User: My target is an EfeO-type cupredoxin-like domain-containing protein from Methanoculleus, possibly just one domain of it, and my binder is a nanobody.

Target: MTPEAARAAERATVAIAAENFGFSTEAITVPAGAEVTIEFDNRDDGVPHNVAVYTDSSAAEAIFVGEIVTGPTRTTYIFTAPETPGNYFFRCDVHPSMHGAFIVA

Starting nanobody: EVQLQESGGGLVQAGGSLRLSCAASGSIANAYFTGWYRQAPGKQREVVAVILGDGGTSYVDSVKGRFTISRDNAKNTVYLQMNSLKPEDTAVYYCNVFFRPPPARNEWGKGTLVTVSS

Modelled complex:
Amino acid sequence: MTPEAARAAERATVAIAAENFGFSTEAITVPAGAEVTIEFDNRDDGVPHNVAVYTDSSAAEAIFVGEIVTGPTRTTYIFTAPETPGNYFFRCDVHPSMHGAFIVA
Amino acid sequence: EVQLQESGGGLVQAGGSLRLSCAASGSIANAYFTGWYRQAPGKQREVVAVILGDGGTSYVDSVKGRFTISRDNAKNTVYLQMNSLKPEDTAVYYCNVFFRPPPARNEWGKGTLVTVSS
Repeated sequence: MTPEAARAAERATVAIAAENFGFSTEAITVPAGAEVTIEFDNRDDGVPHNVAVYTDSSAAEAIFVGEIVTGPTRTTYIFTAPETPGNYFFRCDVHPSMHGAFIVA
Repeated sequence: EVQLQESGGGLVQAGGSLRLSCAASGSIANAYFTGWYRQAPGKQREVVAVILGDGGTSYVDSVKGRFTISRDNAKNTVYLQMNSLKPEDTAVYYCNVFFRPPPARNEWGKGTLVTVSS
């Protein structure tokens, strides 16, 4: 267990911003089964965004759907990551072209 | 499950107006958001306007002051009033309704074509 993994073994904190209809990252990596805290910073004035996590890019099965906030707003999302390692999917539900990989390791 | 049917598209001259309607087969009063999206040829589908469950609205900058989204929950219908239309507004317009889990449901209409001639 690395120092970062030890810090995140039961908990993981991830910072993500939305700006100009884009996320600040294309990938989020967390340990399996971790309590994930996403510090979400919506910088787009007057624009609603969220972060939602799905099993895959079809967005048919939700793991977590974060509350939509209209920018500029900072908010915190807390949820439990899947126990099964794998590549999952995150997106903004309002802007489905804003998305990335939610990696459970 | 809610089915969505758009209407009101067509050919209009620049400067003209159109009103799009999206009739839902069931209640949209508890939708997390509803909205209008558009896709021009060769481009990705983009948001035009959304209305949140609390009534808050948001518009893409290129349509602010010209387009108005509204909702009539009694009729399960969402509208897009489009004024001062420009050729760059030419696209297929899609209605969308999103419901929170469980389960998350992302319902799309089939689209209605809007063509704005110069």

How does the nanobody sit?

Reply: The structures here and every effect on binding come from computation, not experiment. Numbering is sequential along each chain, not an antibody scheme.

In CDR1, Tyr32 packs against the target's Ile68 and hydrogen-bonds to its backbone, while Phe33 touches Ile68, Asp93 and Val94. From the framework, Tyr37 hydrogen-bonds to the backbone of target Val94, and Val47 rests on His95. In CDR2, Val50 meets target Val94, Leu52 and Ser58 meet Pro48, and Ser58 also hydrogen-bonds to the backbone of Gly46. In CDR3, Phe98 and Pro101 lie against target Val65, with Phe98 also reaching Asp93.

Each round makes substitutions in the nanobody and compares the result with the parent, the best design so far.

User: Leucine 52 to alanine shortens a side chain resting on the target's Pro48. Good idea or bad idea for binding?

Reply: Bad idea; predicted binding drops sharply, and no reliable pose emerges. Leucine's bulk may fill space at the interface or support CDR2 in a way a methyl group cannot.

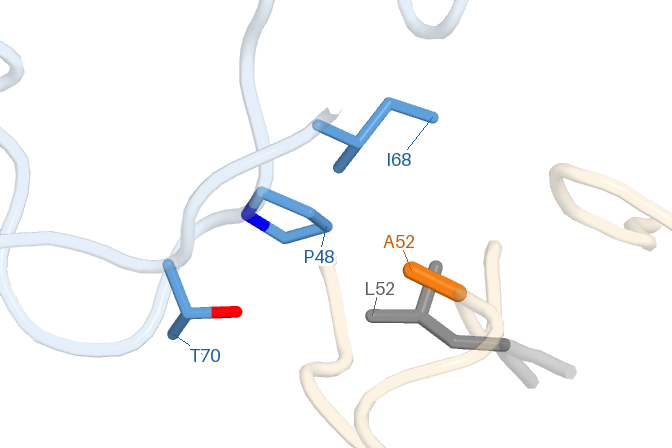
Leucine 52 to alanine near target Pro48, Ile68 and Thr70, with the old side chain gray, the new one orange and target residues blue. Throughout, dashed lines are the polar contacts of just the one model drawn; only those that persist from model to model count as bonds in the text.

User: Suppose serine 58 to lysine and alanine 104 to arginine were present. Ser58 holds the target's Gly46 and Pro48, while Ala104 grazes Ala62. Would this be a poorer binder?

Reply: Yes, a much poorer one in the prediction, with no trustworthy placement. Two long, positively charged side chains may be hard to accommodate, but either could be responsible.

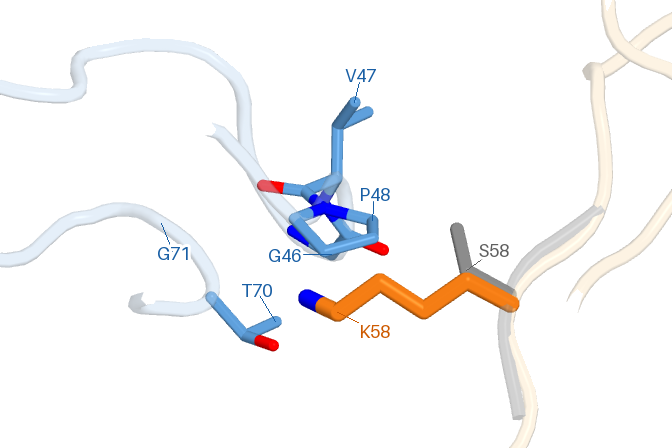
Serine 58 to lysine, overlaid on the parent's pose near target Gly46, Val47 and Pro48.

User: Tyr32 both packs on and hydrogen-bonds to target Ile68. Is the tyrosine 32 to lysine variant predicted to bind more strongly?

Reply: No, it appears to bind far more weakly, and its pose is uncertain. A flexible, charged chain probably cannot replace a flat ring that covers a hydrophobic residue while offering a hydrogen bond.

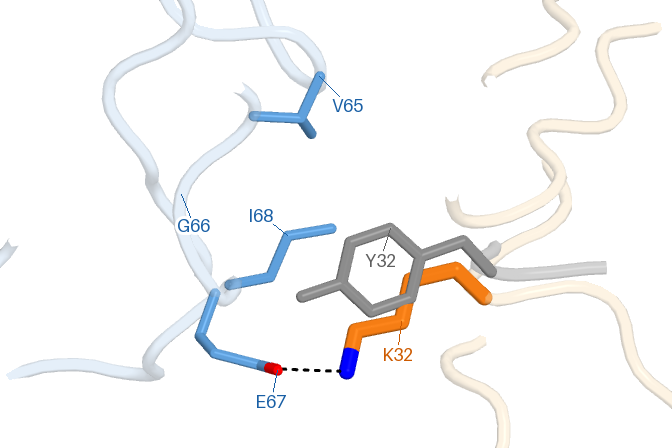
Tyrosine 32 to lysine beside target Gly66, Glu67 and Ile68.

User: Verdict on serine 58 to proline with phenylalanine 98 to arginine? The serine bonds to target Gly46, and the ring lies on Val65 and Asp93.

Reply: Strongly detrimental, by prediction, with no dependable pose. Proline cannot donate a hydrogen bond, and arginine puts charge where an aromatic ring was packed. Either could account for the loss.

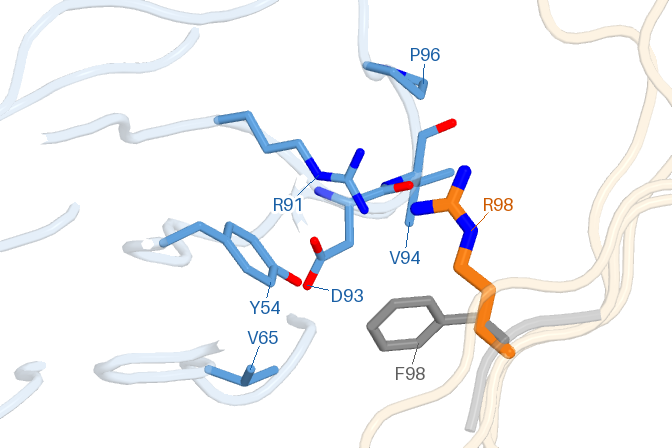
Phenylalanine 98 to arginine, overlaid on the parent's pose near target Val65, Arg91 and Asp93.

User: Phe33 touches the target's Ile68, Asp93 and Val94. Tell me plainly whether phenylalanine 33 to histidine helps or harms binding.

Reply: It is predicted to harm it badly, leaving the docking unresolved. Histidine is smaller and more polar, so it likely bridges the hydrophobic Ile68 and Val94 poorly.

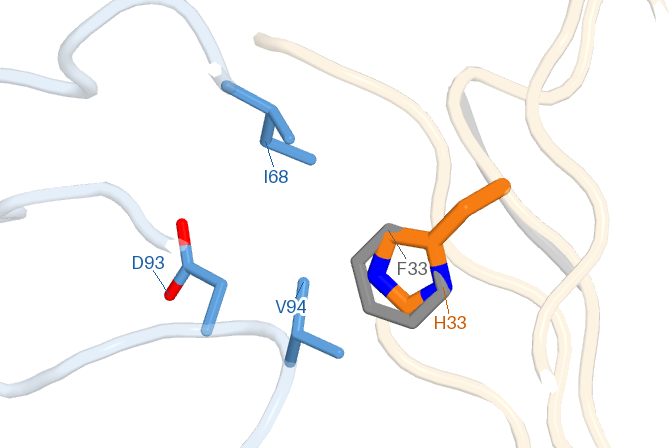
Phenylalanine 33 to histidine, overlaid on the parent's pose near target Ile68, Asp93 and Val94.

User: Tyrosine 32 to isoleucine changes the residue bonded to target Ile68. Good idea or bad idea?

Reply: Bad idea; predicted binding drops, though less steeply than with lysine, and the pose is again unreliable. Hydrophobicity alone seems insufficient without tyrosine's ring and hydroxyl.

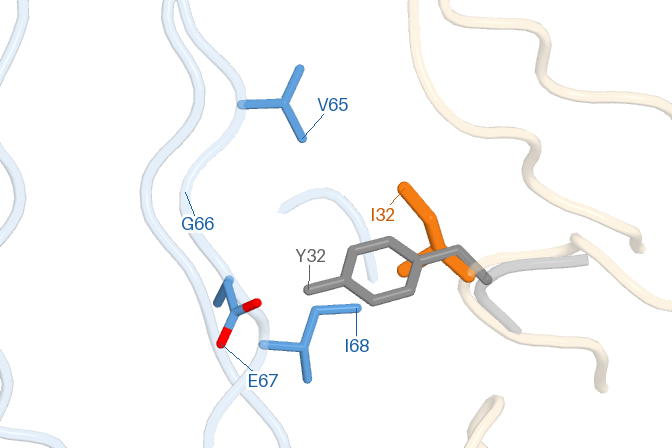
Tyrosine 32 to isoleucine beside target Val65, Glu67 and Ile68.

User: Suppose serine 58 to asparagine were present, at the contact with target Gly46 and Pro48. Would the nanobody become a poorer binder?

Reply: No, it is predicted to be a better one, and it becomes the parent. Asn58 keeps both the hydrogen bond to Gly46 and the packing on Pro48, while the nanobody's Leu52 slips off Pro48. The amide may meet the target backbone at a better angle, but the contacts alone don't explain the gain.

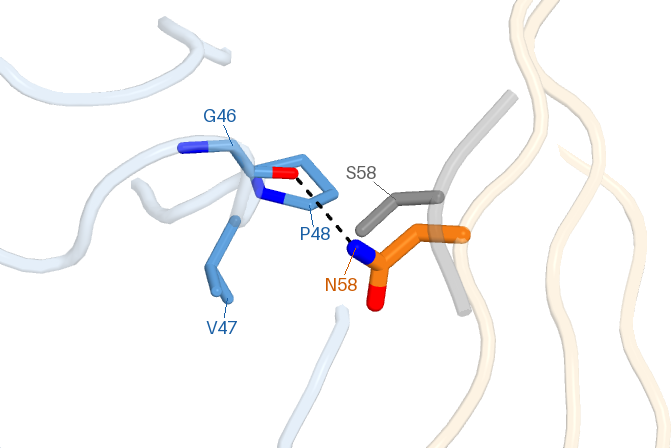
Serine 58 to asparagine beside target Gly46, Val47 and Pro48.

User: Ala104 in CDR3 only brushes the target's Ala62 and Val65. Is the alanine 104 to valine variant predicted to bind more strongly?

Reply: Yes, it appears to bind more strongly, so valine is carried forward. Val104 packs against target Tyr54, Ala60, Glu61 and Ala62. Elsewhere, the nanobody's Leu52 regains Pro48 and its Phe98 loses Val65. The two extra methyl groups probably fill space that alanine leaves open.

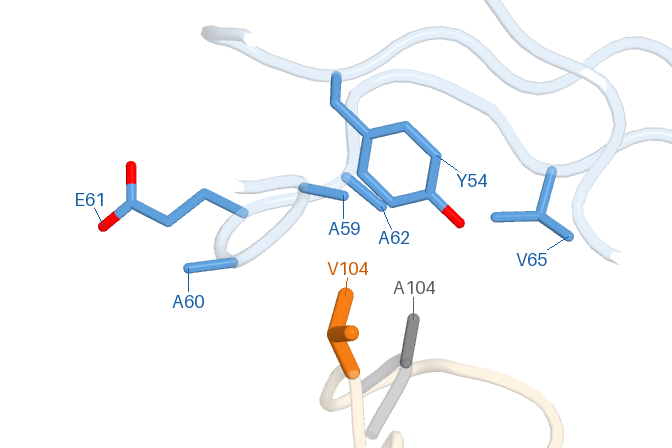
Alanine 104 to valine among target Tyr54, Ala60, Glu61 and Ala62.

User: Verdict on asparagine 106 to aspartate, a CDR3 residue in faint contact with target Arg91?

Reply: Neutral in the prediction, so the parent stays. Asp106 forms a salt bridge with Arg91, but the nanobody's Val104 loses target Ala60 and Glu61. The gain and loss may cancel, and charge pairs exposed to water often add little.

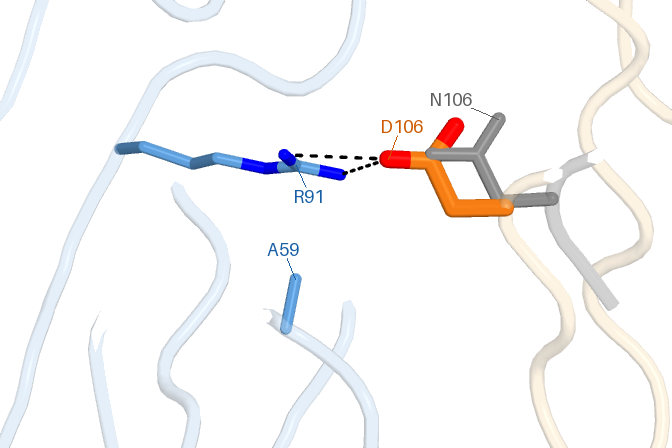
Asparagine 106 to aspartate near target Ala59 and Arg91.

User: Gly53 in CDR2 has no consistent contact with the target. Does glycine 53 to serine help or harm?

Reply: Neither, really. Predicted binding is about the same, and the parent is unchanged. Serine finds no lasting partner either, which likely explains the indifference.

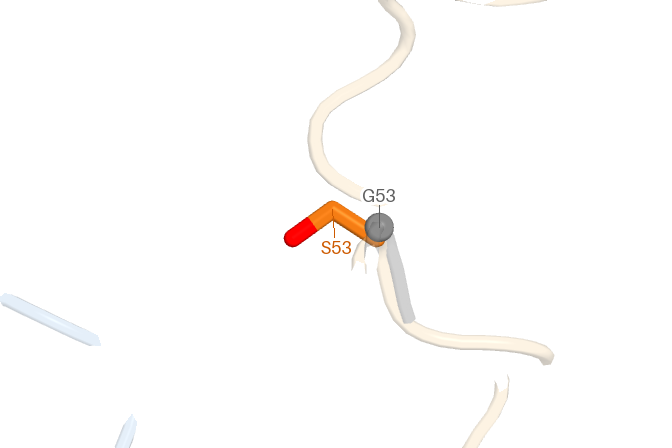
Glycine 53 to serine, with no target residue close enough to be drawn.

User: Proline 101 to glycine together with asparagine 106 to aspartate: good idea or bad idea? Pro101 rests on target Val65, and Asn106 grazes Arg91.

Reply: Good idea; predicted affinity rises, and both substitutions enter the parent. Gly101 makes no stable contact, but its neighbor Arg100 now packs on target Val65 and hydrogen-bonds to its backbone. Asp106 pairs with Arg91, and Val104 again lets go of Ala60 and Glu61. Since aspartate alone is neutral, glycine seems to make the difference, by itself or with the salt bridge. Removing proline's rigid ring may let CDR3 bring Arg100 into place.

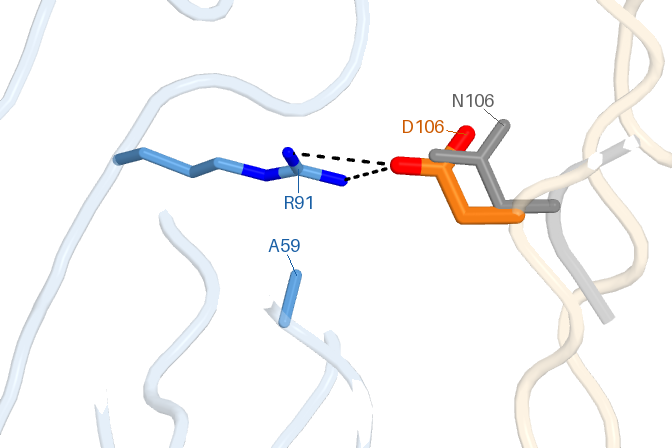
Asparagine 106 to aspartate, one of this round's substitutions, near target Ala59 and Arg91.

User: Suppose tyrosine 32 to leucine and valine 104 to isoleucine were present, where the parent touches target Ile68 and Ala62 respectively. Would it be a poorer binder?

Reply: Yes, it is predicted to be far poorer. Leu32 still packs on Ile68 but loses the hydrogen bond, while Ile104 touches Ala62 and adds Val65. The missing bond would fit the earlier results at position 32, though isoleucine's part cannot be separated out.

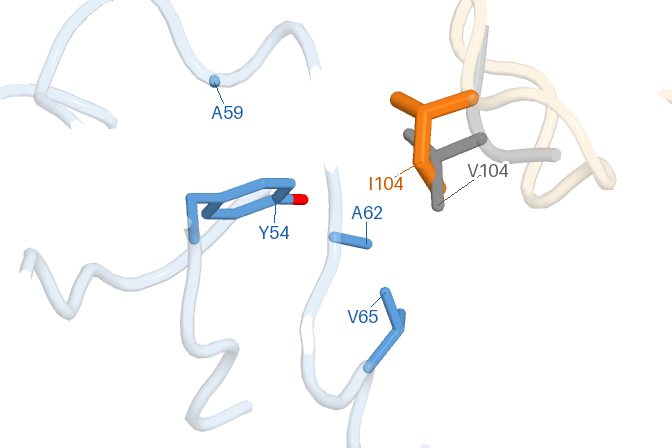
Valine 104 to isoleucine near target Tyr54, Ala62 and Val65.

User: Tyr32 and Asn58 hydrogen-bond to the target backbone at Ile68 and Gly46. Is the variant with tyrosine 32 to serine and asparagine 58 to arginine predicted to bind more strongly?

Reply: No, it appears to bind much more weakly, with no credible pose. Serine has a hydroxyl but probably lacks the reach, and arginine may be too long for its site. Both bonds could be at risk.

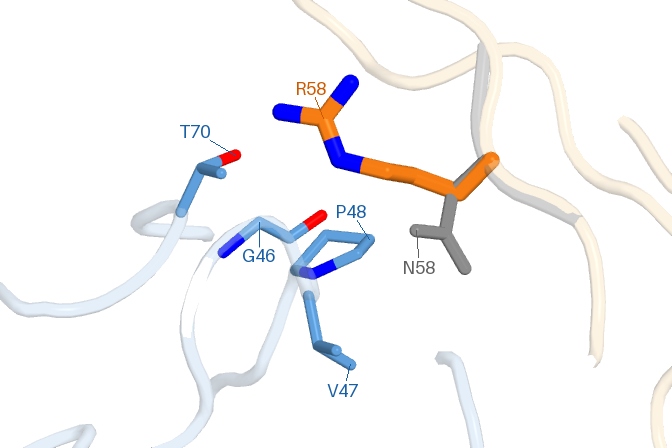
Asparagine 58 to arginine, overlaid on the parent's pose near target Gly46, Pro48 and Thr70.

User: Verdict on valine 50 to asparagine with phenylalanine 98 to glycine? They pack against target Val94 and Asp93, respectively.

Reply: Severely detrimental, as modelled, and the complex has no settled arrangement. One substitution puts a polar amide against a hydrophobic valine, and the other removes a whole ring. Both plausibly weaken packing on the same target loop, in unknown shares.

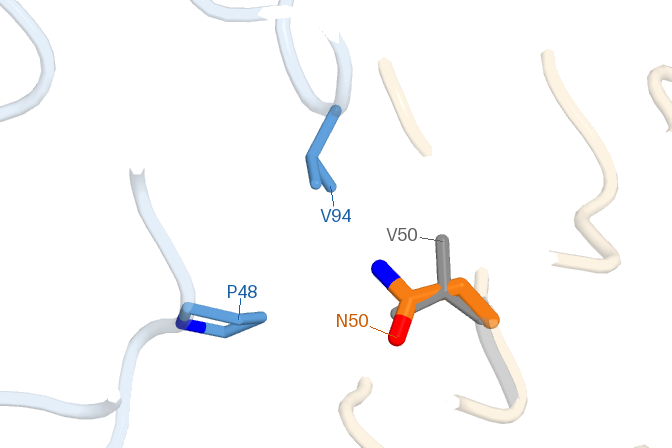
Valine 50 to asparagine, overlaid on the parent's pose near target Pro48 and Val94.

User: Tell me plainly whether phenylalanine 33 to leucine helps or harms, given that the ring spans target Ile68, Asp93 and Val94.

Reply: It harms predicted binding greatly. Leu33 keeps Asp93 and Val94 but loses Ile68, and the nanobody shifts on the target. Taken with histidine, this suggests the site needs phenylalanine's breadth as well as its hydrophobicity.

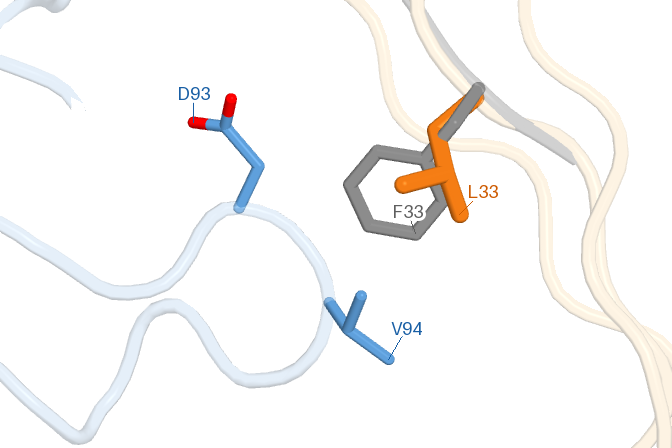
Phenylalanine 33 to leucine near target Asp93 and Val94, with the parent overlaid on the new pose.

User: Phe98 lies on target Asp93, and Asp106 pairs with Arg91. Phenylalanine 98 to tryptophan with aspartate 106 to leucine: good idea or bad idea?

Reply: Bad idea; computed binding falls steeply, and no convincing pose remains. Tryptophan may be too bulky, and leucine cannot form the salt bridge, but this pair doesn't reveal which matters more.

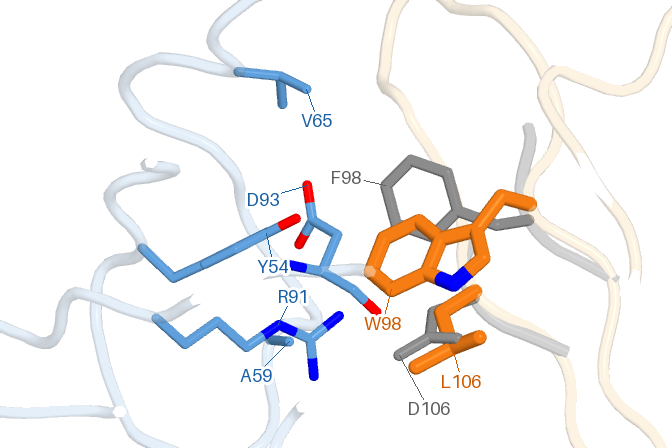
Phenylalanine 98 to tryptophan and aspartate 106 to leucine, overlaid on the parent's pose near target Val65, Arg91 and Asp93.

User: Suppose phenylalanine 33 to arginine and asparagine 58 to phenylalanine were present. Phe33 covers target Ile68, Asp93 and Val94, and Asn58 holds Gly46 and Pro48. A poorer binder?

Reply: Yes, far poorer in the prediction, with its placement in doubt. Arginine might pair with Asp93, but it brings charge between hydrophobic residues, and phenylalanine's side chain cannot replace the amide's hydrogen bonding. Either could drive the loss.

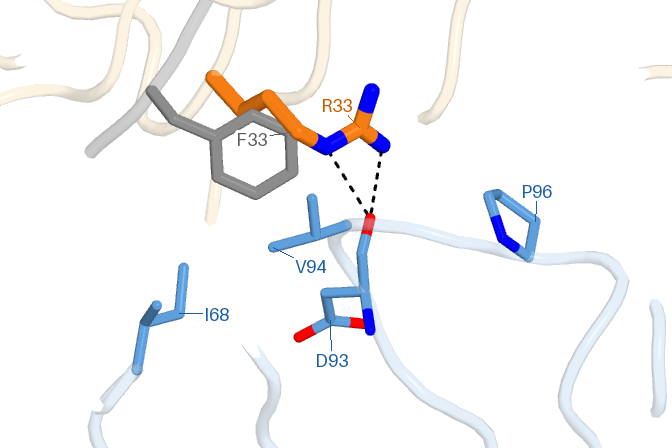
Phenylalanine 33 to arginine among target Ile68, Asp93, Val94 and Pro96.

User: Which design comes out best overall?

Reply: The one combining serine 58 to asparagine, proline 101 to glycine, alanine 104 to valine and asparagine 106 to aspartate. It is predicted to bind far better than the start, with a confidently modelled interface.

Final nanobody: EVQLQESGGGLVQAGGSLRLSCAASGSIANAYFTGWYRQAPGKQREVVAVILGDGGTNYVDSVKGRFTISRDNAKNTVYLQMNSLKPEDTAVYYCNVFFRGPPVRDEWGKGTLVTVSS

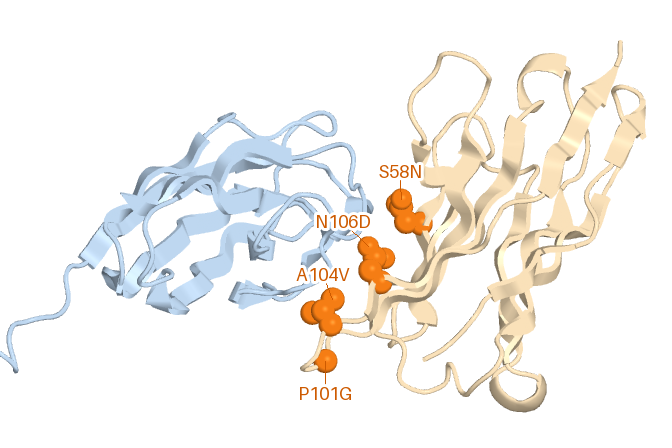
The whole final complex, with the target pale blue, the nanobody pale orange and side chains that differ from the start as orange spheres.

User: So what does this target want from a binder?

Reply: The predictions favor an aromatic and hydrophobic core around the target's Ile68, Asp93 and Val94. On the nanobody, that means tyrosine at 32 for packing plus a backbone hydrogen bond, and phenylalanine at 33 to span two target loops. Leucine suits 52, against Pro48 and Ile68. Val50 and Phe98 look worth keeping, although they change only in paired substitutions. Tyr37 and Val47 also contact the target but go untested.

Around that core, the predictions favor asparagine at 58 facing target Gly46, valine at 104 against Ala62, and glycine at 101, with Arg100 reaching Val65. Aspartate at 106 pairs with target Arg91, but is neutral alone and is part of a predicted gain only alongside that glycine.

They argue against shrinking Leu52 or trading the rings at 32 and 33 for aliphatic, polar or charged side chains. Long or bulky residues and proline at 58 also look risky, though that evidence comes only from pairs.